Mutating a helical minibinder against a TetR family regulator

The surface this binder covers is mostly helical, with hydrophobic patches among polar and charged side chains. It belongs to a TetR family transcriptional regulator from Actinomycetes.

Target sequence: MRADAQRNAEKLRAAAAELFQERGLQVPLKEIARRAGVSHGTLYNLFGTREALIDEVVADLAADRLDEAAEHALSLEDAWEGFAYYIETVCELQATDPALADVVSGRYPGAERLMALCDRVHDASTRIIERAQQAGALRPDFTGADLLFVFGTNTLLTRAAADTAPDAWRRGVAFLLDGLRTQAAQRPLPVGPLTPQQMNDVMSRLSGTP

Starting binder, 71 residues: RTRRERRRDIAYAYMDLIIAPFLFRYIRSELRKEKARAGGGDRAAIDAQLASVDANDARARRNYRDFLARQ

The predicted pose of the binder on its target:
């Protein structure tokens, strides 16, 4: 790709990101080209389709937010504060940015950028959990499978309460974090974590029942 | 359908897009670790489970696309 084509692509992605955050994904492509100072024909030559432009912008926005959260969580000296910050920040992103949710949701066609983001988020989550457990701060029986309970319940509560009590999810997350922190007289969990096979089955039922 | 049922359906659509890809990634990671430790006969069973994960992931993506088409 020539240097002028790379520069134009970056201008278009930046303009699209700004307009999508302001007005959502329905912004006309010609307005994106105008904001970027690039011709409509150049936009089509670089991306080909509306979906391709959206995919690149969505990947960049999601990656920036999630990478920043993980970096900050790992930069905190206290491993528990890092874990709590990470959980709170991801839950906040779920709850408070309908434009980001719309942008992320428009990026569904299995794009390579989403897969790479998922790998980085997985790796970061693993490091954050392991550090907090190694420090004795996060209960040792917490597993990555339990993120289904954390994020799954937060999604449901947030959407049910959005108009009535938009901050109610913060209370739920606080209860969860208190239960996750290591304590001397902590009750054992009554059942083991979901196996990968059980998680797959549960996910299929959550996704497959419209 | 009640107003509550429609809001629940919307929340599940966001679950399918935002959370599901990351959870399916976790499931694949765990199954790949099991495969790396497995004896020869068990590898085929784990491959079948990985194929099932891929099918469920694809279905979740289709459910989300169907949700978008109704908006």

The binder's first helix, which includes positions 7 to 34, lies across target residues such as V121, L147, F151 and M203. Its second helix, which includes positions 49 to 70, meets target Q197, N200 and Y108. Each variant is made from the template, the best design so far, and compared with it. Every structure here, and every gain, loss or tie, is computed rather than measured.

1. Problem: What follows from R to K at position 25 and Q to L at position 49? Solution: Predicted affinity holds about level, and the template stays. K25 still touches target D119 and H122 but loses arginine's salt bridge to D119 and its contact with C118. L49 rests against target Q197 without glutamine's hydrogen bond. Neither polar link appears essential.

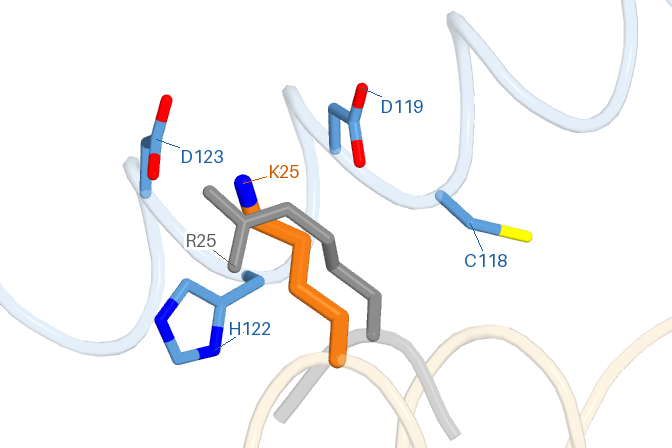
R to K at position 25, with the old side chain gray, the new one orange, and target C118, D119, H122 and D123 blue. Dashes in these pictures mark polar contacts in a single prediction; a bond that most other predictions lack is treated as absent in the text.

2. Problem: How does the binder fare with R to E at position 7 and V to L at position 53? Solution: The modelled interaction gets much weaker. In the template, R7 forms a salt bridge with target D163 and V53 touches target N200. Glutamate might repel D163, but the variant cannot be placed reliably, and either mutation could be responsible.

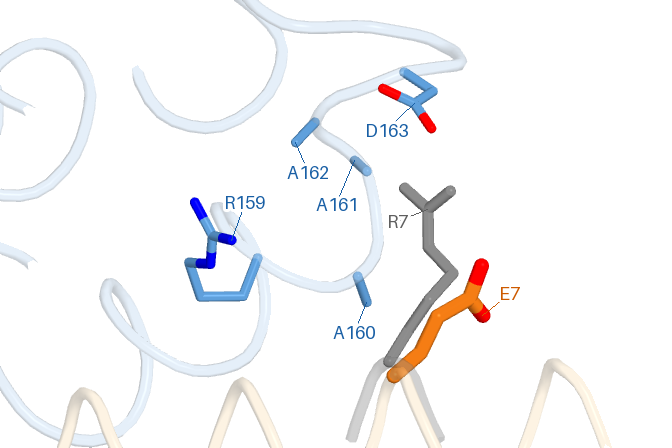
R to E at position 7, beside target R159 through D163.

3. Problem: What about I to V at position 18 with I to L at position 27? Solution: The calculation strongly disfavors the pair. Binder I18 only grazes target A101 and V104, whereas I27 sits against target P196, M199 and N200. Both mutations preserve hydrophobic character, so shape may matter, but there is no dependable binding geometry to show how.

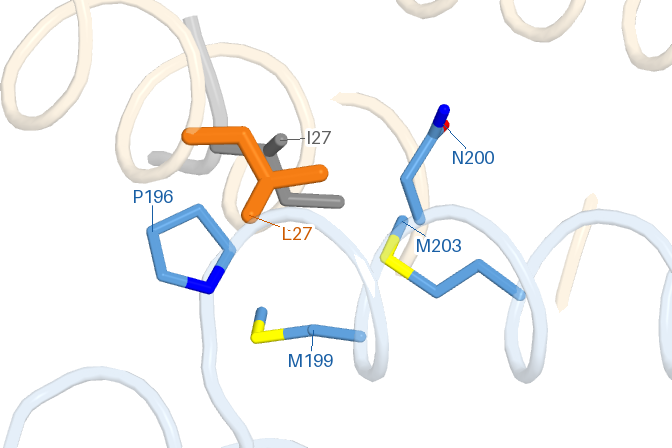
I to L at position 27, near target P196, M199, N200 and M203.

4. Problem: What comes of F to I at position 22 and N to L at position 56? Solution: Predicted affinity falls sharply. The mutations remove a ring lying against target L66, L117, C118 and V121, and an amide hydrogen-bonded to target N200. Either loss could matter, and the variant's placement is too uncertain to reveal new contacts.

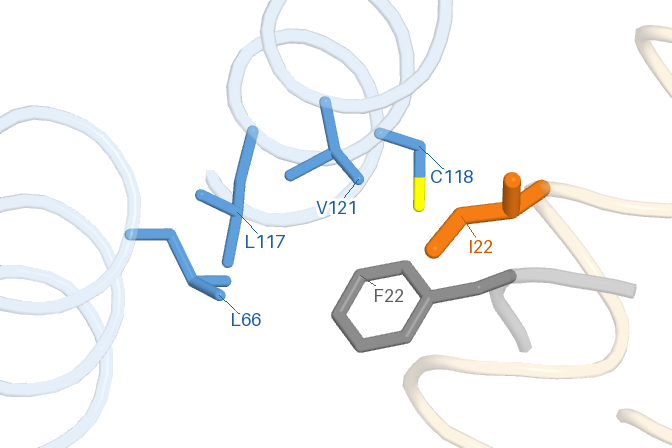
F to I at position 22, with target L66, L117, C118 and V121.

5. Problem: Where do M to Y at position 15 and R to V at position 61 leave the design? Solution: It comes out behind in the prediction. M15 touches target G152, while the bulkier tyrosine meets target T155, L206 and S207. Position 61 trades packing against target Y108 for a backbone hydrogen bond to S105. The binder shifts and its S29 loses a hydrogen bond to target H122, which may contribute.

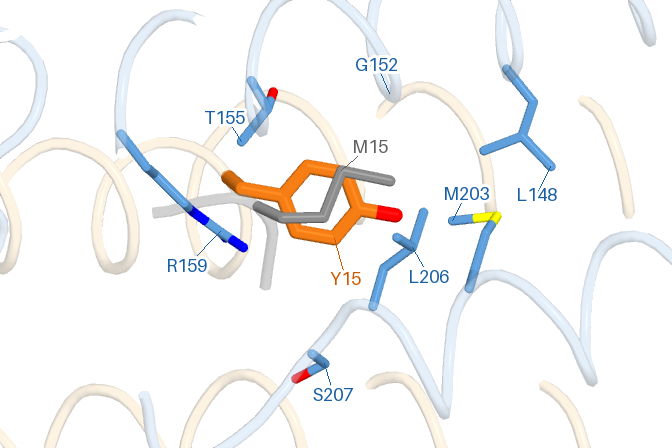
M to Y at position 15, among target G152, T155, L206 and S207.

6. Problem: What is the effect of R to Y at position 8 and E to G at position 34? Solution: The modelled interaction gets weaker. Neither residue at position 8 makes a lasting target contact. Glycine removes the hydrogen bond from E34 to target Q197 and may loosen the helix, although its effect is not isolated.

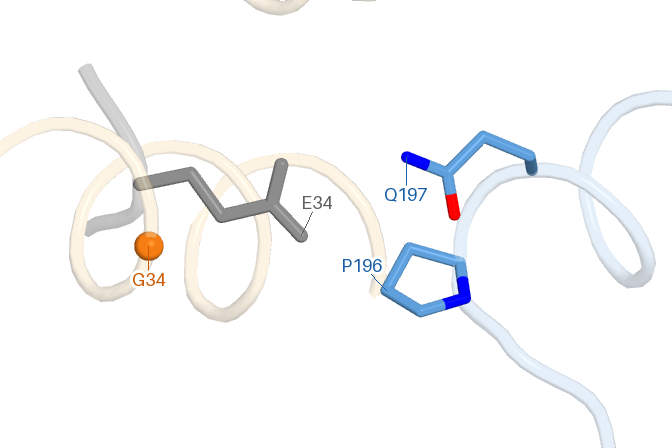
E to G at position 34, beside target P196 and Q197.

7. Problem: What happens with P to G at position 21 and Q to L at position 49? Solution: Predicted affinity rises greatly, and this variant becomes the template. Position 21 only brushes target C118 before and after, and L49 keeps contact with target Q197 without the hydrogen bond. The binder as a whole shifts, however, gaining salt bridges from R7 to target D102 and from R8 to target D163, though its E5 also approaches that like-charged aspartate. Removing a proline may let the first helix settle differently. The tie in variant 1, which also carries L49, supports this reading without proving it.

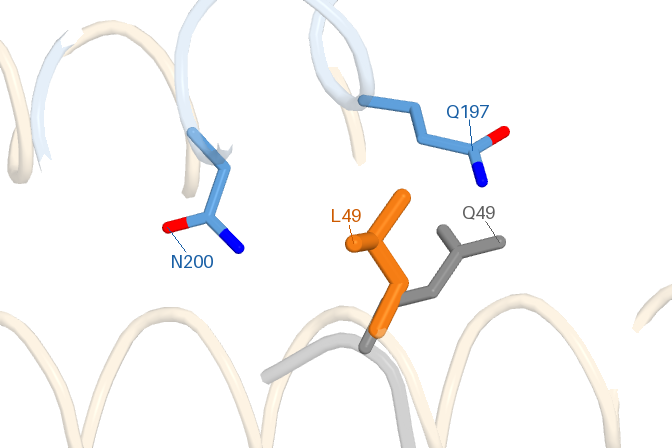
Q to L at position 49, near target Q197 and N200.

8. Problem: How do F to M at position 22 and R to L at position 61 compare? Solution: The calculation favors them, and both join the template. Flexible M22 keeps the ring's contacts with target V121, H122 and F151, exchanging C118 for L147. L61 retains target A111 and L114 but releases M115, and an uncharged side chain plausibly suits that nonpolar patch. Binder Y14 also gains a hydrogen bond to target D60. Neither mutation can claim the credit alone.

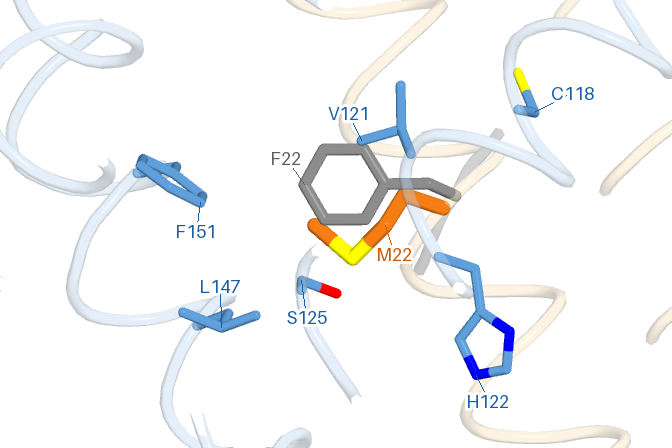
F to M at position 22, among target C118, V121, H122, L147 and F151.

9. Problem: What results from R to M at position 25 and Y to Q at position 64? Solution: Predicted affinity falls. M25 keeps arginine's neighbors and adds target M115, but cannot form the salt bridge to D119. Q64 gives up tyrosine's contact with target P109. The cost may come from losing that packing, leaving D119 without its polar partner, or both.

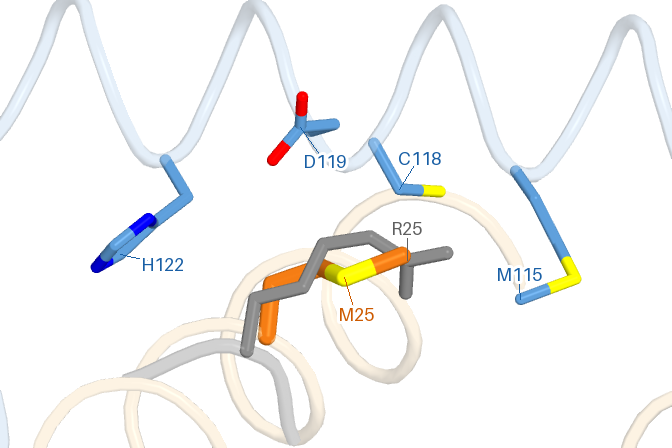
R to M at position 25, with target M115, C118, D119 and H122.

10. Problem: And R to Q at position 25 with R to Y at position 70? Solution: The prediction is roughly a tie, so the template stands. Q25 replaces the salt bridge to target D119 with a hydrogen bond and still lies against C118 and H122, suggesting that a neutral polar partner suffices. Position 70 has no persistent target contact in either form.

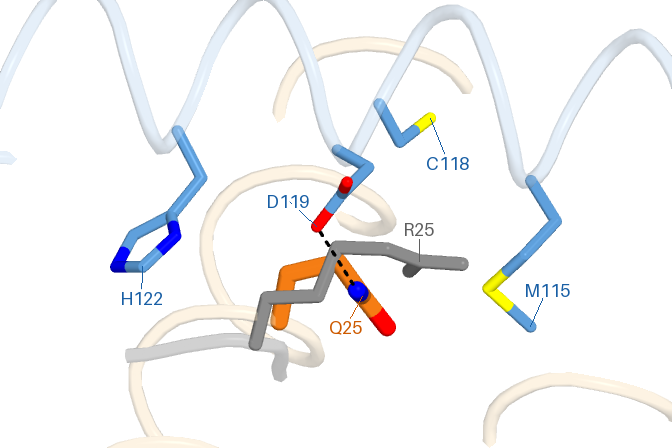
R to Q at position 25, with target M115, C118, D119 and H122.

11. Problem: What do Y to M at position 14 and L to T at position 23 bring? Solution: This variant comes out behind in the prediction. Y14 hydrogen-bonds to target D60 and touches A62, V104 and P109, whereas methionine merely skims A62. L23 reaches target L147, L148, M199 and M203, but the smaller, polar threonine keeps only M203. Thinner packing at either site could explain the result.

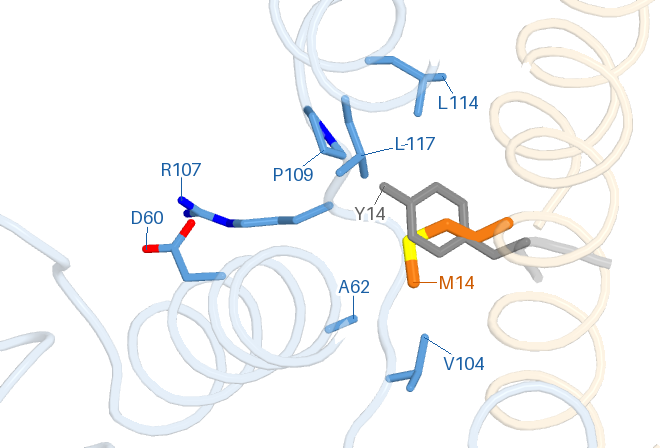
Y to M at position 14, near target D60, A62, V104 and P109.

12. Problem: How does the design respond to R to K at position 7 and F to W at position 24? Solution: The modelled interaction is about as strong as before, and neither mutation is kept. K7 loses the salt bridge to target D102 and scarcely reaches A101. W24 keeps target M203 and adds N200. These effects may be small or may cancel.

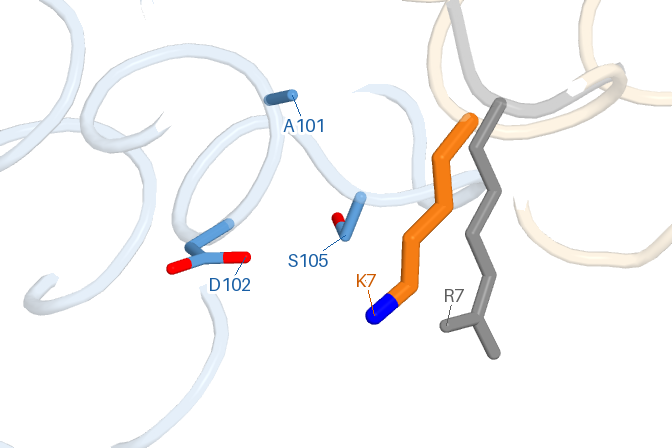
R to K at position 7, beside target A101, D102 and S105.

13. Problem: What follows from R to H at position 7 and L to M at position 61? Solution: The calculation has no clear preference, leaving the template in place. H7 keeps target A101 and S105 without the D102 salt bridge, which again looks dispensable. M61 covers target A111 and L114 as leucine does.

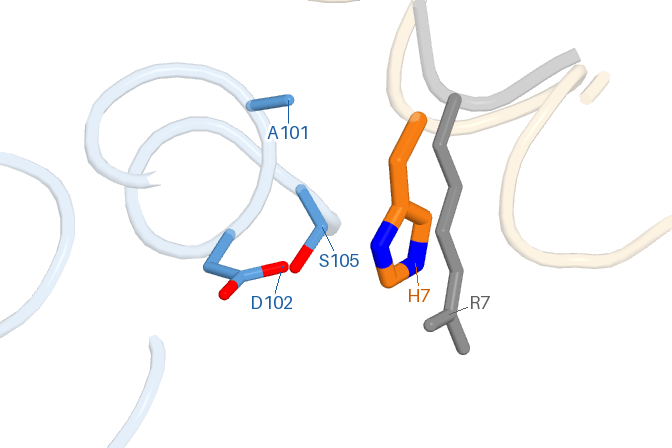
R to H at position 7, beside target A101, D102 and S105.

14. Problem: What about I to L at position 18 with L to R at position 23? Solution: Predicted affinity falls steeply. Position 18 leaves target L66 and L117 for L114. R23 hydrogen-bonds to the backbone of target G144 and keeps L147 and M203, but loses L148 and M199. A charge in this hydrophobic patch is probably costly, though the altered branching at position 18 may also hurt.

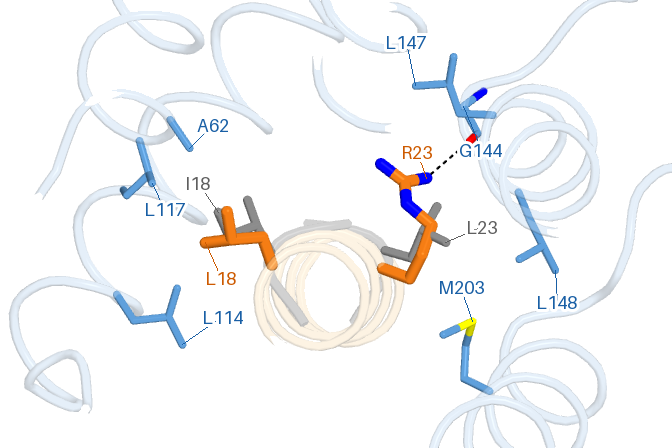
L to R at position 23 and I to L at position 18, with target L114, L117, G144, L147, L148 and M203.

15. Problem: What comes of Y to V at position 26 and R to N at position 59? Solution: Predicted affinity is essentially unchanged, and the template remains. V26 keeps target G144 and M199 but loses A145, while N59 drops arginine's hydrogen bond to target S204. Neither the ring nor that bond seems necessary.

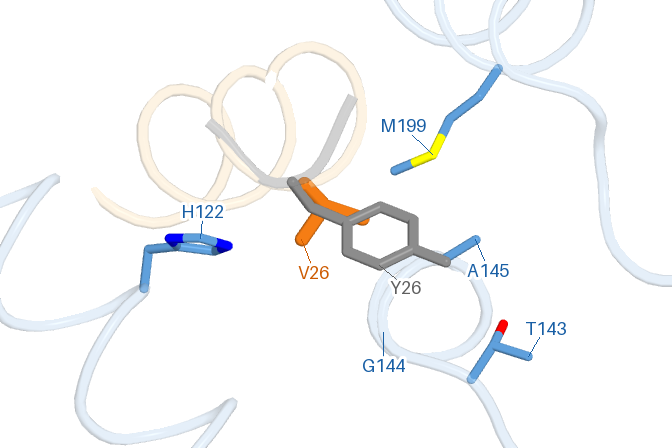
Y to V at position 26, near target G144, A145 and M199.

The best design overall is variant 8, which carries G21, M22, L49 and L61. It comes out far ahead of the start in the prediction, with a confidently modelled interface.

Final sequence: RTRRERRRDIAYAYMDLIIAGMLFRYIRSELRKEKARAGGGDRAAIDALLASVDANDARALRNYRDFLARQ

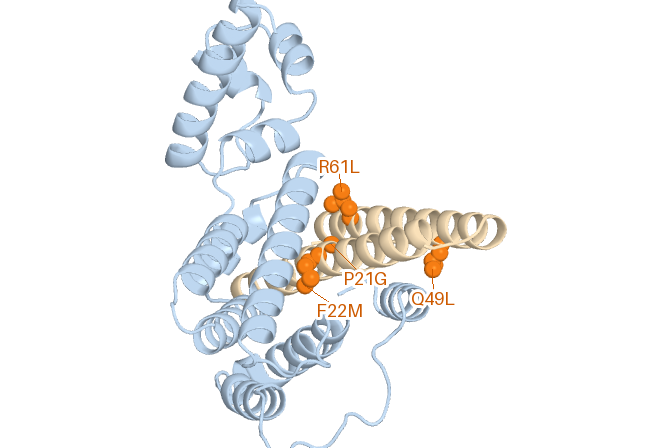
The final complex, with the target pale blue, the binder pale orange and the side chains that differ from the start as orange spheres.

For this target, the predictions favor a hydrophobic face on the binder's first helix: I18 against target L66 and L117, M22 against target V121 and F151, L23 against target L147 and L148, and I27 against target P196 and M199. They also favor glycine over proline at position 21, at least alongside L49. Around this core, the preferred design has tyrosines at positions 14 and 64 by target P109, a nonpolar residue at 61 for target A111 and L114, and a polar or positive one at 25 by target D119.

Positions 24, 26 and 59 appear more tolerant, and position 7 accepts lysine or histidine. Because mutations come in pairs, individual cautions are inferences. The calculation disfavors variants with a polar or charged residue at 23, reshaped isoleucines at 18 and 27, glutamate at 7, tyrosine at 15, isoleucine at 22 with leucine at 56, glycine at 34, or no ring at 14 or 64.